# Side-chain swaps in an antibody Fv against a carboxymuconolactone decarboxylase-like protein

The target is a bacterial protein containing a carboxymuconolactone decarboxylase-like domain. Its site is mostly helical and rich in charged residues, and includes loops near both ends of the chain.

Target sequence: MEKGPHYAKGREIRRQLLGERTVERMAQTVYDDPMMNKFGDYASEAVFGMLWGRPGLDLKTRALICVVSDTATHAWPELKIHLRMARNMGWTEEELSEALLHMGGYVGLPSVREGLLVARELFREMREEGEGAAP

Starting Fv: VH: EVKLEESGGGLVQPGGSMKLSCAASGFKFGKIYMDWVRQSPEKGLEWVAEIESKKDNYAIHYAESVKGRFTVSRDDSKSSVYLQMNSLRAEDTGIYYCSGASGDYWGQGTLVTVSA VL: QVVLTQSPGIMSASPGEKVTITCSASSSVSFMYWFQQKPGTSPKLWIYSTSNRESGVPARFRGSGSGTSYSLTISRMEAEDAATYYCQQRSDDSMTFGGGTKLEIK

In silico complex, binder last:
Amino acid sequence: MEKGPHYAKGREIRRQLLGERTVERMAQTVYDDPMMNKFGDYASEAVFGMLWGRPGLDLKTRALICVVSDTATHAWPELKIHLRMARNMGWTEEELSEALLHMGGYVGLPSVREGLLVARELFREMREEGEGAAP
Amino acid sequence: EVKLEESGGGLVQPGGSMKLSCAASGFKFGKIYMDWVRQSPEKGLEWVAEIESKKDNYAIHYAESVKGRFTVSRDDSKSSVYLQMNSLRAEDTGIYYCSGASGDYWGQGTLVTVSA
Amino acid sequence: QVVLTQSPGIMSASPGEKVTITCSASSSVSFMYWFQQKPGTSPKLWIYSTSNRESGVPARFRGSGSGTSYSLTISRMEAEDAATYYCQQRSDDSMTFGGGTKLEIK
């Protein structure tokens, strides 16, 4: 199947956001059958290539937008992924906690509470990876 | 146990040709992109070529210094990657390593000497 | 392509000393990788994704940094840490290495 013109850029940006080990693990677990490969190829081009690859906002800012959107829409598995991207782009645990807490005034406490619990778990996992745990 | 074993190095005259092979075992070769990296005292570690996995259509990338002269290929059924080197120059002299996943795995290297 | 400049090129440290090796990128990168190489052997992945130690790497090694400025720190030098250390970036459709830092024991 022919890849579109933004696929290569999207693939590169996704590697920049997640790191090689995470990308390889997802390729072996999530994106390892024909159905999920079609979705993954489309997302790599349409989202990472065509949206994340645009000038005007840096990757760090775009990652925060995704964290906020996921929390507001209750996309908890996606929130965990985007929090990892945000951490990788330089957002601190404290900054992300403040961002989620700030949302309480606009999307309500139940959404923020669940978002903070997802963040706590992700921060723990990334801390363990830095201490030599397998990703 | 992960193993990468390079072979095919040796002495060759300028303008000559040589083919390097790398046999892999102990991991899922077909899902990992592979690289050739060379090392010399003058330049240290220098990336040479990369060939992607089947998922990424076996896309190939070369360092500018070897474009048009070197060809990388892979055979997933044999868990092997190859480097065909043509029009060799003295500056191509070095130890050539096969590397997987951008350096997660390294072979022992094979010495290529380009000398009159 | 992204050029990586390591500093220093060569250094010596006494046992127990803190060692810092730096790697500067010509443009911003997301992650830095570090390799250890001893004479007569191939490079070994040492730190991946900026700050994560590879399996078997002693806890005294720490990677850090972001953007264009990265470092590898050894909290207390040990004789076995004498080696050449290379930084590596993996952005775009290529990879590049720093020039290496040869670390010697005094």
């Amino acid at each position: 199947m022919e890849k579109g013109p933004h696929y290569a850029k999207g693939r590169e940006i996704r590697r920049q956001l997640l790191g090689e080990r995470t990308v390889e693990r997802m390729a072996q677990t999530v994106y390892d059958d024909p159905m999920m490969n079609k979705f993954g190829d489309y997302a790599s081009e349409a989202v990472f290539g065509m949206l994340w690859g645009r000038p005007g906002l840096d990757l760090k800012t775009r990652a925060l937008i995704c964290v906020v959107s996921d929390t507001a829409t209750h996309a908890w598995p996606e929130l965990k992924i985007h929090l990892r991207m945000a951490r990788n782009m330089g957002w601190t645990e404290e900054e992300l906690s403040e961002a989620l807490l700030h949302m309480g005034g606009y999307v309500g406490l139940p959404s923020v509470r669940e978002g903070l619990l997802v963040a706590r778990e992700l921060f723990r996992e990334m801390r363990e990876e830095g201490e030599g745990a397998a990703p | 146990e992960v193993k990468l074993e390079e072979s095919g190095g040796g002495l060759v005259q300028p303008g000559g040709s040589m083919k390097l092979s790398c046999a892999a075992s102990g991991f899922k070769f077909g899902k990992i992109y592979m690289d050739w990296v060379r090392q010399s005292p003058e330049k240290g570690l220098e990336w040479v070529a990369e060939i992607e996995s089947k998922k990424d259509n076996y896309a190939i990338h070369y360092a500018e210094s070897v474009k048009g002269r070197f060809t990388v290929s892979r055979d997933d059924s044999k868990s092997s990657v190859y480097l065909q080197m043509n029009s060799l120059r003295a500056e191509d002299t070095g130890i050539y390593y096969c590397s997987g996943a951008s350096g997660d795995y390294w072979g022992q290297g094979t010495l290529v000497t380009v000398s009159a | 392509q992204v050029v990586l400049t390591q500093s220093p090129g060569i250094m010596s440290a006494s046992p127990g000393e803190k060692v810092t090796i730096t790697c500067s990128a010509s443009s911003s990168v997301s992650f830095m990788y570090w390799f250890q190489q001893k004479p007569g052997t191939s490079p070994k992945l040492w730190i991946y994704s900026t700050s994560n130690r590879e399996s078997g790497v002693p806890a005294r090694f720490r990677g850090s940094g972001s953007g264009t400025s990265y470092s590898l720190t050894i909290s207390r030098m040990e004789a076995e840490d004498a080696a050449t250390y290379y930084c590596q970036q993996r952005s775009d459709d290529s990879m590049t290495f720093g020039g290496g830092t040869k670390l010697e024991i005094k």

Antibody residues are labelled heavy or light, and numbering runs sequentially along each chain. The structures and binding effects described here may be plausible, but all are computed predictions and none has been measured.

## Step 1: light p.Tyr48Gln

Light Tyr48, a framework residue, rests against target Arg21. With glutamine in its place, the Fv is expected to be a much weaker binder, and the start remains the working design. The variant cannot be placed reliably on the target, perhaps because the arginine needs the broad surface of the ring.

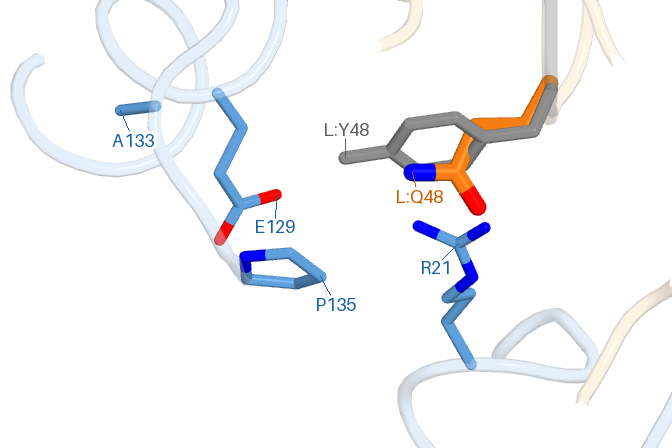
Light p.Tyr48Gln is overlaid on the earlier pose, with the old side chain gray, the new one orange, and target residues including Arg21 and Glu129 blue. In every panel, a dashed line is a polar contact in that particular model; some don't hold up in repeat predictions, and the text doesn't count them.

## Step 2: light p.Arg53Phe

In CDR-L2, light Arg53 lies against target Glu131 and hydrogen-bonds to its backbone. Phenylalanine gives a far poorer predicted binder and is dropped. No dependable complex emerges, but a phenyl ring cannot donate that hydrogen bond and probably suits this acidic stretch badly.

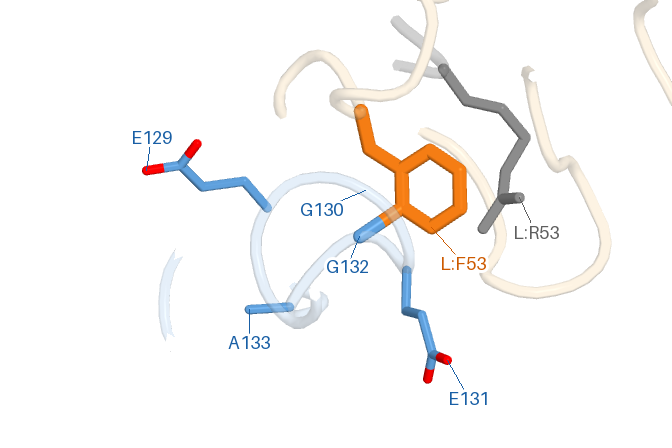
Light p.Arg53Phe is shown beside target Glu129 through Ala133.

## Step 3: light p.Tyr48Arg

This swap replaces light Tyr48, the ring against target Arg21, with arginine. The result is a far poorer predicted binder and is set aside. Its binding geometry is uncertain, though repulsion between the two arginines could compound the loss of the ring.

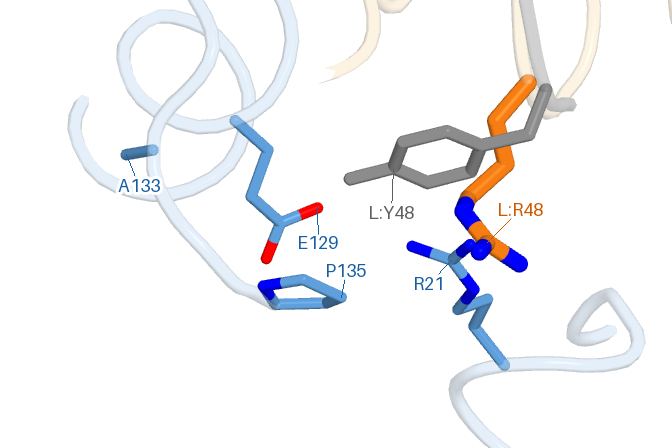
Light p.Tyr48Arg is overlaid on the earlier pose near target Arg21 and Glu129.

## Step 4: light p.Ser51Trp

Light Ser51 in CDR-L2 only grazes target Gly130. The tryptophan variant is expected to be a much weaker binder and is not kept. Its contacts cannot be assigned, but the large indole may not fit where serine does.

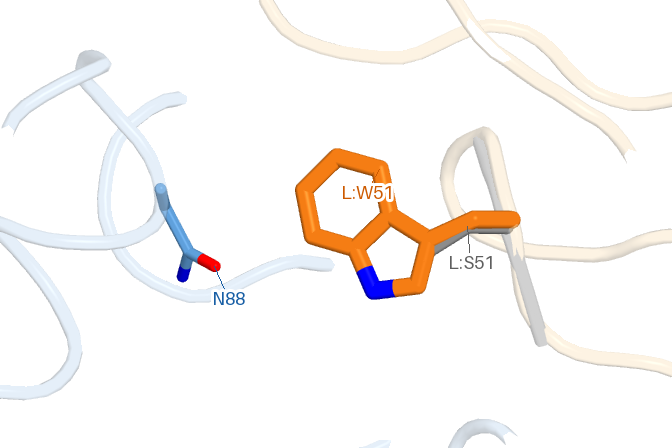
Light p.Ser51Trp is overlaid on the earlier pose near target Asn88.

## Step 5: light p.Ser30Phe

Light Ser30 in CDR-L1 sits against target Gln16 and hydrogen-bonds to its backbone. Phenylalanine makes the Fv a far poorer predicted binder, so serine stays. The complex is poorly defined, and both the added bulk and the missing hydroxyl are possible causes.

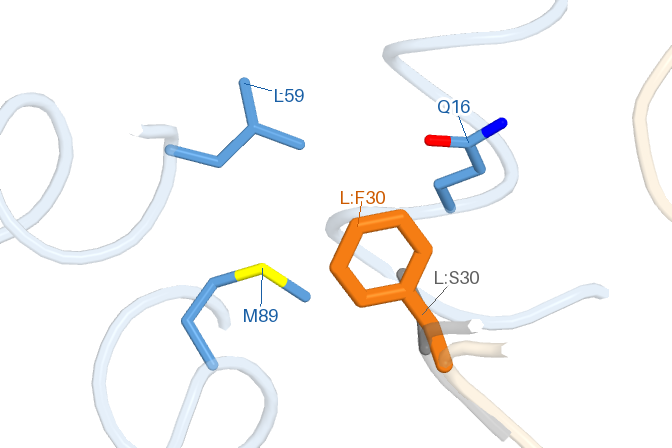
Light p.Ser30Phe appears with target Gln16, Leu59 and Met89.

## Step 6: heavy p.Asn57Ser

Heavy Asn57 in CDR-H2 leans on target Lys3. With serine, the Fv is about as good a predicted binder, and the working design is unchanged. Serine just brushes that lysine, while light Arg53 gains a hydrogen bond to the target Gly130 backbone and light Asp92 settles against target Glu12. These shifts may offset one another.

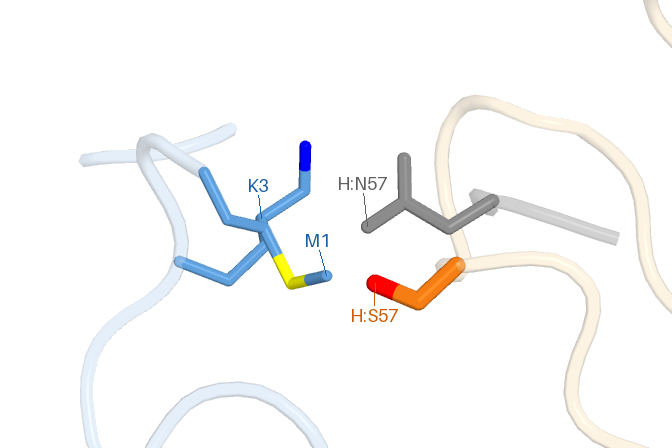
Heavy p.Asn57Ser appears with target Met1 and Lys3.

## Step 7: light p.Glu54Gly

Light Glu54 in CDR-L2 forms a salt bridge with target Arg21. The glycine variant is expected to be a much weaker binder and is discarded. It has no trustworthy placement. The swap removes the whole side chain along with the charge and may loosen the loop, so the salt bridge need not be the explanation.

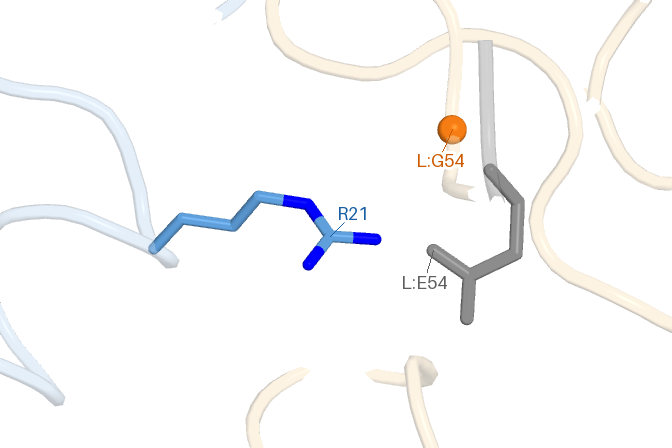
Light p.Glu54Gly is shown beside target Arg21.

## Step 8: light p.Met95Lys

Light Met95 in CDR-L3 has no consistent contact with the target. Lysine yields a better predicted binder, which becomes the working design. The new side chain just reaches target Glu20, and light Asp92 comes to rest against target Glu12. Attraction between the lysine and target Glu20 is a plausible reason, although no salt bridge between them appears.

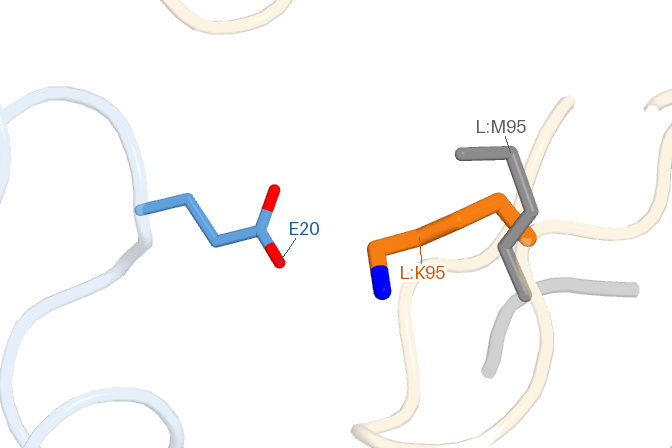
Light p.Met95Lys is shown beside target Glu20.

## Step 9: light p.Tyr33Phe

Light Tyr33 in CDR-L1 makes only glancing contact with target Gly19 and Glu20. Phenylalanine gives a far poorer predicted binder, and tyrosine is retained. The variant's position on the target is unresolved. Only the hydroxyl is removed, which suggests a polar role that the faint contacts do not reveal.

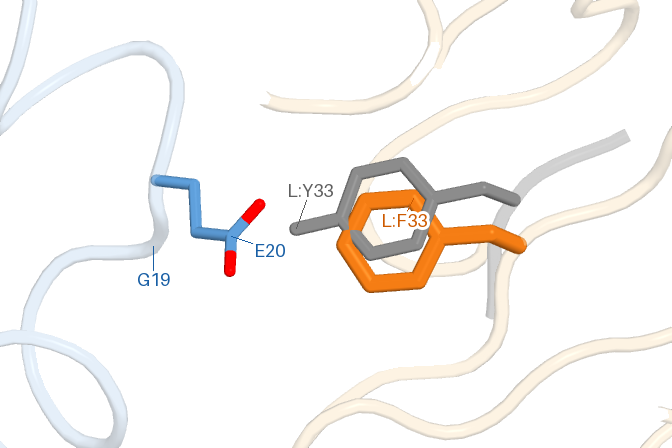
Light p.Tyr33Phe appears with target Gly19 and Glu20.

## Step 10: light p.Asp92Glu

Light Asp92 in CDR-L3 now forms a salt bridge with target Arg11 and lies against the like-charged target Glu12. The glutamate variant is expected to be a similarly strong binder and is not adopted. It keeps both contacts without the close approach of negative charges, and light Tyr33 gains a hydrogen bond to the target Glu20 backbone. Either acid seems adequate here.

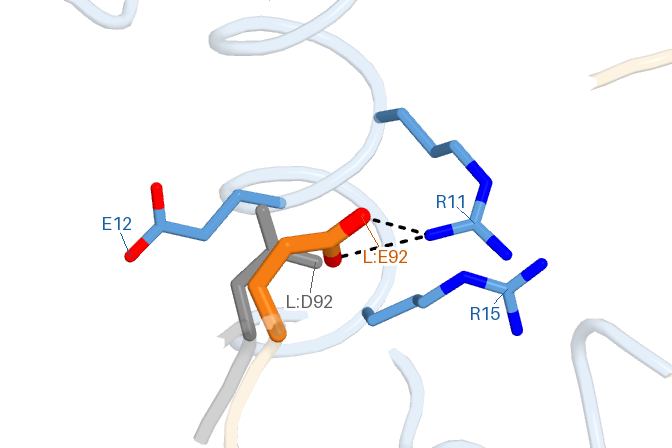
Light p.Asp92Glu appears with target Arg11, Glu12 and Arg15.

## Step 11: light p.Ser30Val

In the working design, light Ser30 still touches target Gln16, though without the hydrogen bond. Valine is expected to make a much weaker binder and is rejected. No reliable contacts can be read. Together with the phenylalanine result, this suggests that the position needs something small and polar.

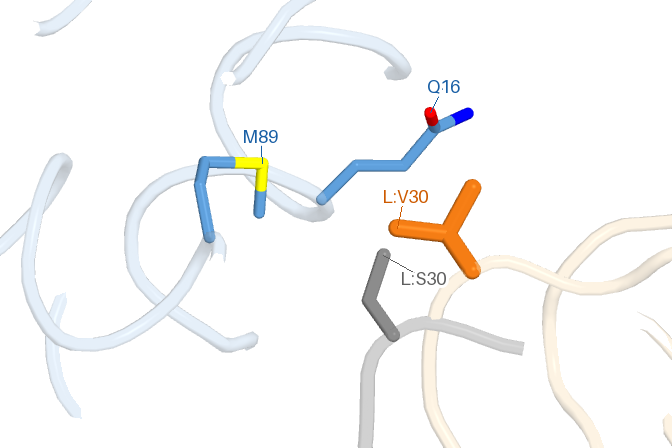
Light p.Ser30Val is shown with target Gln16 and Met89.

## Step 12: heavy p.Lys55His

Heavy Lys55 in CDR-H2 forms a salt bridge with target Asp41 and hydrogen-bonds to target Asn37, while its backbone bonds to target Lys3. Histidine gives a comparable predicted binder, and lysine stays. The ring rests on target Asn37 and hydrogen-bonds to target Asp41, and the backbone bond persists, although heavy Glu52 loses its packing against target Arg11. One set of polar contacts apparently substitutes for the other.

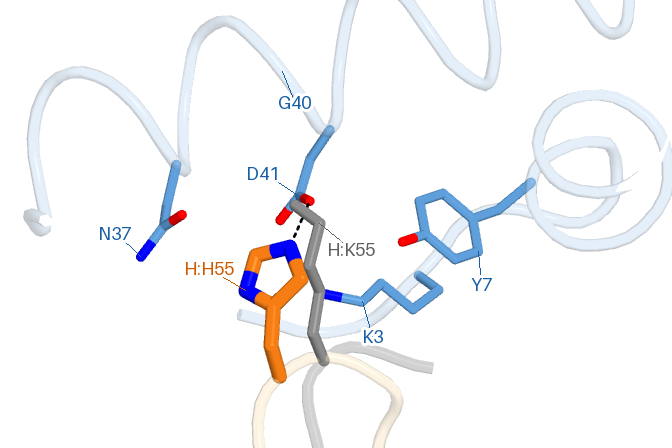
Heavy p.Lys55His appears with target Lys3, Asn37 and Asp41.

## Step 13: heavy p.Asp56Glu

Heavy Asp56 in CDR-H2 hydrogen-bonds to target Tyr7 and lies against target Arg11 in a salt bridge. With glutamate, the Fv is expected to be a stronger binder, and the swap joins light p.Met95Lys in the working design.

Glutamate preserves these interactions and adds packing against target Tyr7. Elsewhere, heavy Ile32 meets target Gln28, light Phe31 meets target Leu17, and light Tyr33 hydrogen-bonds to the target Glu20 backbone. Heavy Glu52 loses its packing against target Arg11, and light Asp92 parts from the like-charged target Glu12. The extra methylene may let the whole Fv seat more comfortably.

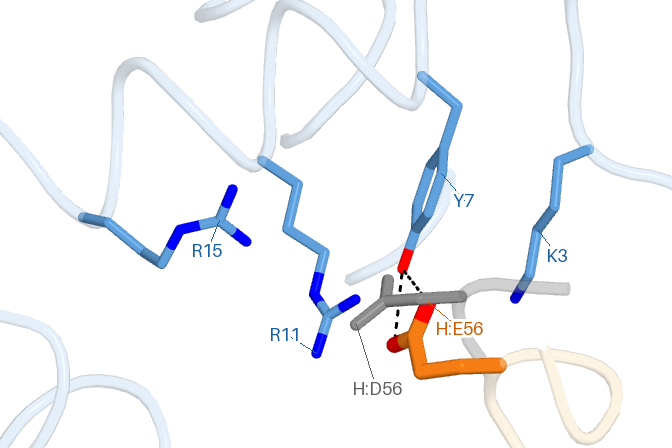
Heavy p.Asp56Glu appears with target Lys3, Tyr7, Arg11 and Arg15.

## Step 14: light p.Asp93Gly

Light Asp93 in CDR-L3 forms a salt bridge with target Arg15. The glycine variant is a roughly equivalent predicted binder and is not carried forward. Glycine makes no lasting contact, so the bridge seems to add little, as is common when water competes for both charges.

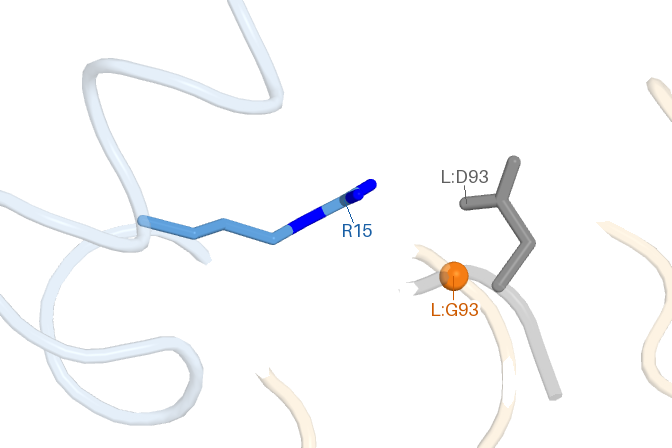
Light p.Asp93Gly is shown beside target Arg15.

## Step 15: light p.Tyr48Asn

Light Tyr48, still against target Arg21, is swapped for asparagine. This gives a poorer predicted binder, so the working design keeps tyrosine. Asparagine scarcely reaches the arginine, and light Lys95 ends up near the like-charged target Arg15. Also lost are the light Phe31 contact with target Leu17, the light Arg53 hydrogen bond to target Glu131, and the light Asp93 salt bridge. The ring probably helps to position the light chain as a whole.

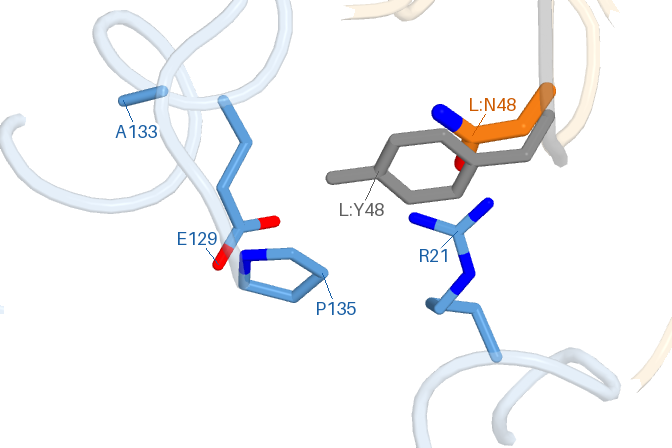
Light p.Tyr48Asn appears with target Arg21, Glu129, Ala133 and Pro135.

## Step 16: heavy p.Asn57Val

Heavy Asn57 now only skims target Met1 and Lys3. The valine variant is expected to be a weaker binder and is dropped. Valine sits more closely against target Lys3, so the contacts do not explain the result. Since serine is tolerated in step 6, the loop may prefer a polar residue to a branched, nonpolar one.

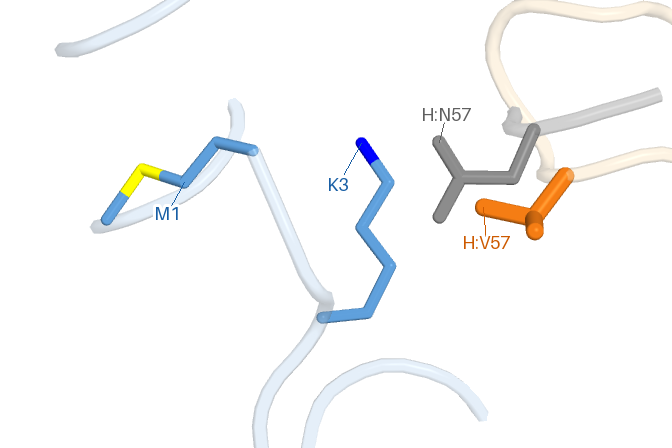
Heavy p.Asn57Val is shown with target Met1 and Lys3.

## Step 17: light p.Glu54Ile

Isoleucine replaces light Glu54, which still forms its salt bridge with target Arg21. The Fv is a better predicted binder and becomes the working design. Isoleucine makes only faint contact with the arginine, so direct contacts do not account for the gain. The salt bridge is evidently dispensable in this design, and the contrast with glycine suggests that a substantial side chain helps to hold the loop in shape.

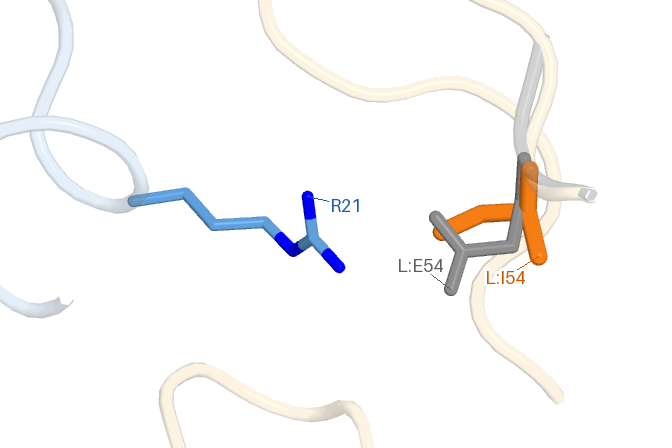
Light p.Glu54Ile is shown beside target Arg21.

## Light p.Met95Lys, heavy p.Asp56Glu and light p.Glu54Ile together

The best design overall carries these three swaps. It is expected to be a much stronger binder than the start, and its interface is modelled with confidence.

Final Fv: VH: EVKLEESGGGLVQPGGSMKLSCAASGFKFGKIYMDWVRQSPEKGLEWVAEIESKKENYAIHYAESVKGRFTVSRDDSKSSVYLQMNSLRAEDTGIYYCSGASGDYWGQGTLVTVSA VL: QVVLTQSPGIMSASPGEKVTITCSASSSVSFMYWFQQKPGTSPKLWIYSTSNRISGVPARFRGSGSGTSYSLTISRMEAEDAATYYCQQRSDDSKTFGGGTKLEIK

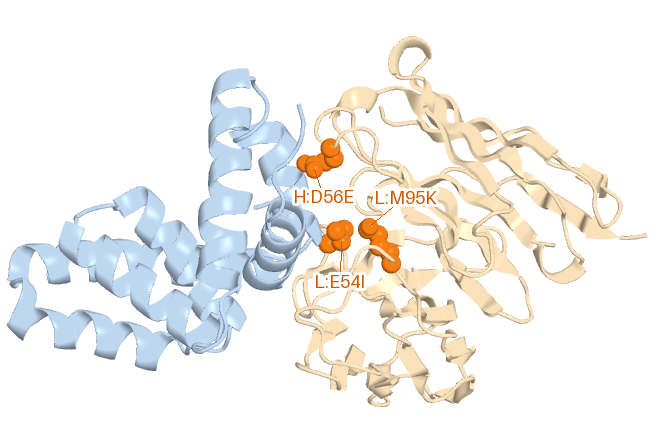
The final complex shows the target in pale blue, the Fv in pale orange, and side chains that differ from the start as orange spheres.

The predictions favor a binder that surrounds target Glu20 and Arg21. Target Glu20 takes hydrogen bonds from heavy Tyr33 and heavy Ser102 and a salt bridge from light Arg90, while heavy Asp104 pairs with target Arg21 and Arg25. Nearby, light Phe31 covers target Gln16 through Gly19. These roles rest on the modelled structure alone, since no swap probes them.

Among the swapped positions, the predictions favor tyrosine at light 48 against target Arg21, and the tyrosine hydroxyl at light 33 by the target Glu20 backbone. They also favor small serines at light 30 and 51, arginine at light 53 beside target Glu131, isoleucine at light 54, and lysine at light 95. At heavy 56, the longer acid best suits target Tyr7 and Arg11. Heavy 55, heavy 57 and light 92 tolerate the polar alternatives tried, and light 93 can lose its charge.

The changes to avoid, by the same predictions, are larger nonpolar residues at light 30 or 51, loss of the light 48 ring or light 33 hydroxyl, phenylalanine at light 53, glycine at light 54, and valine at heavy 57.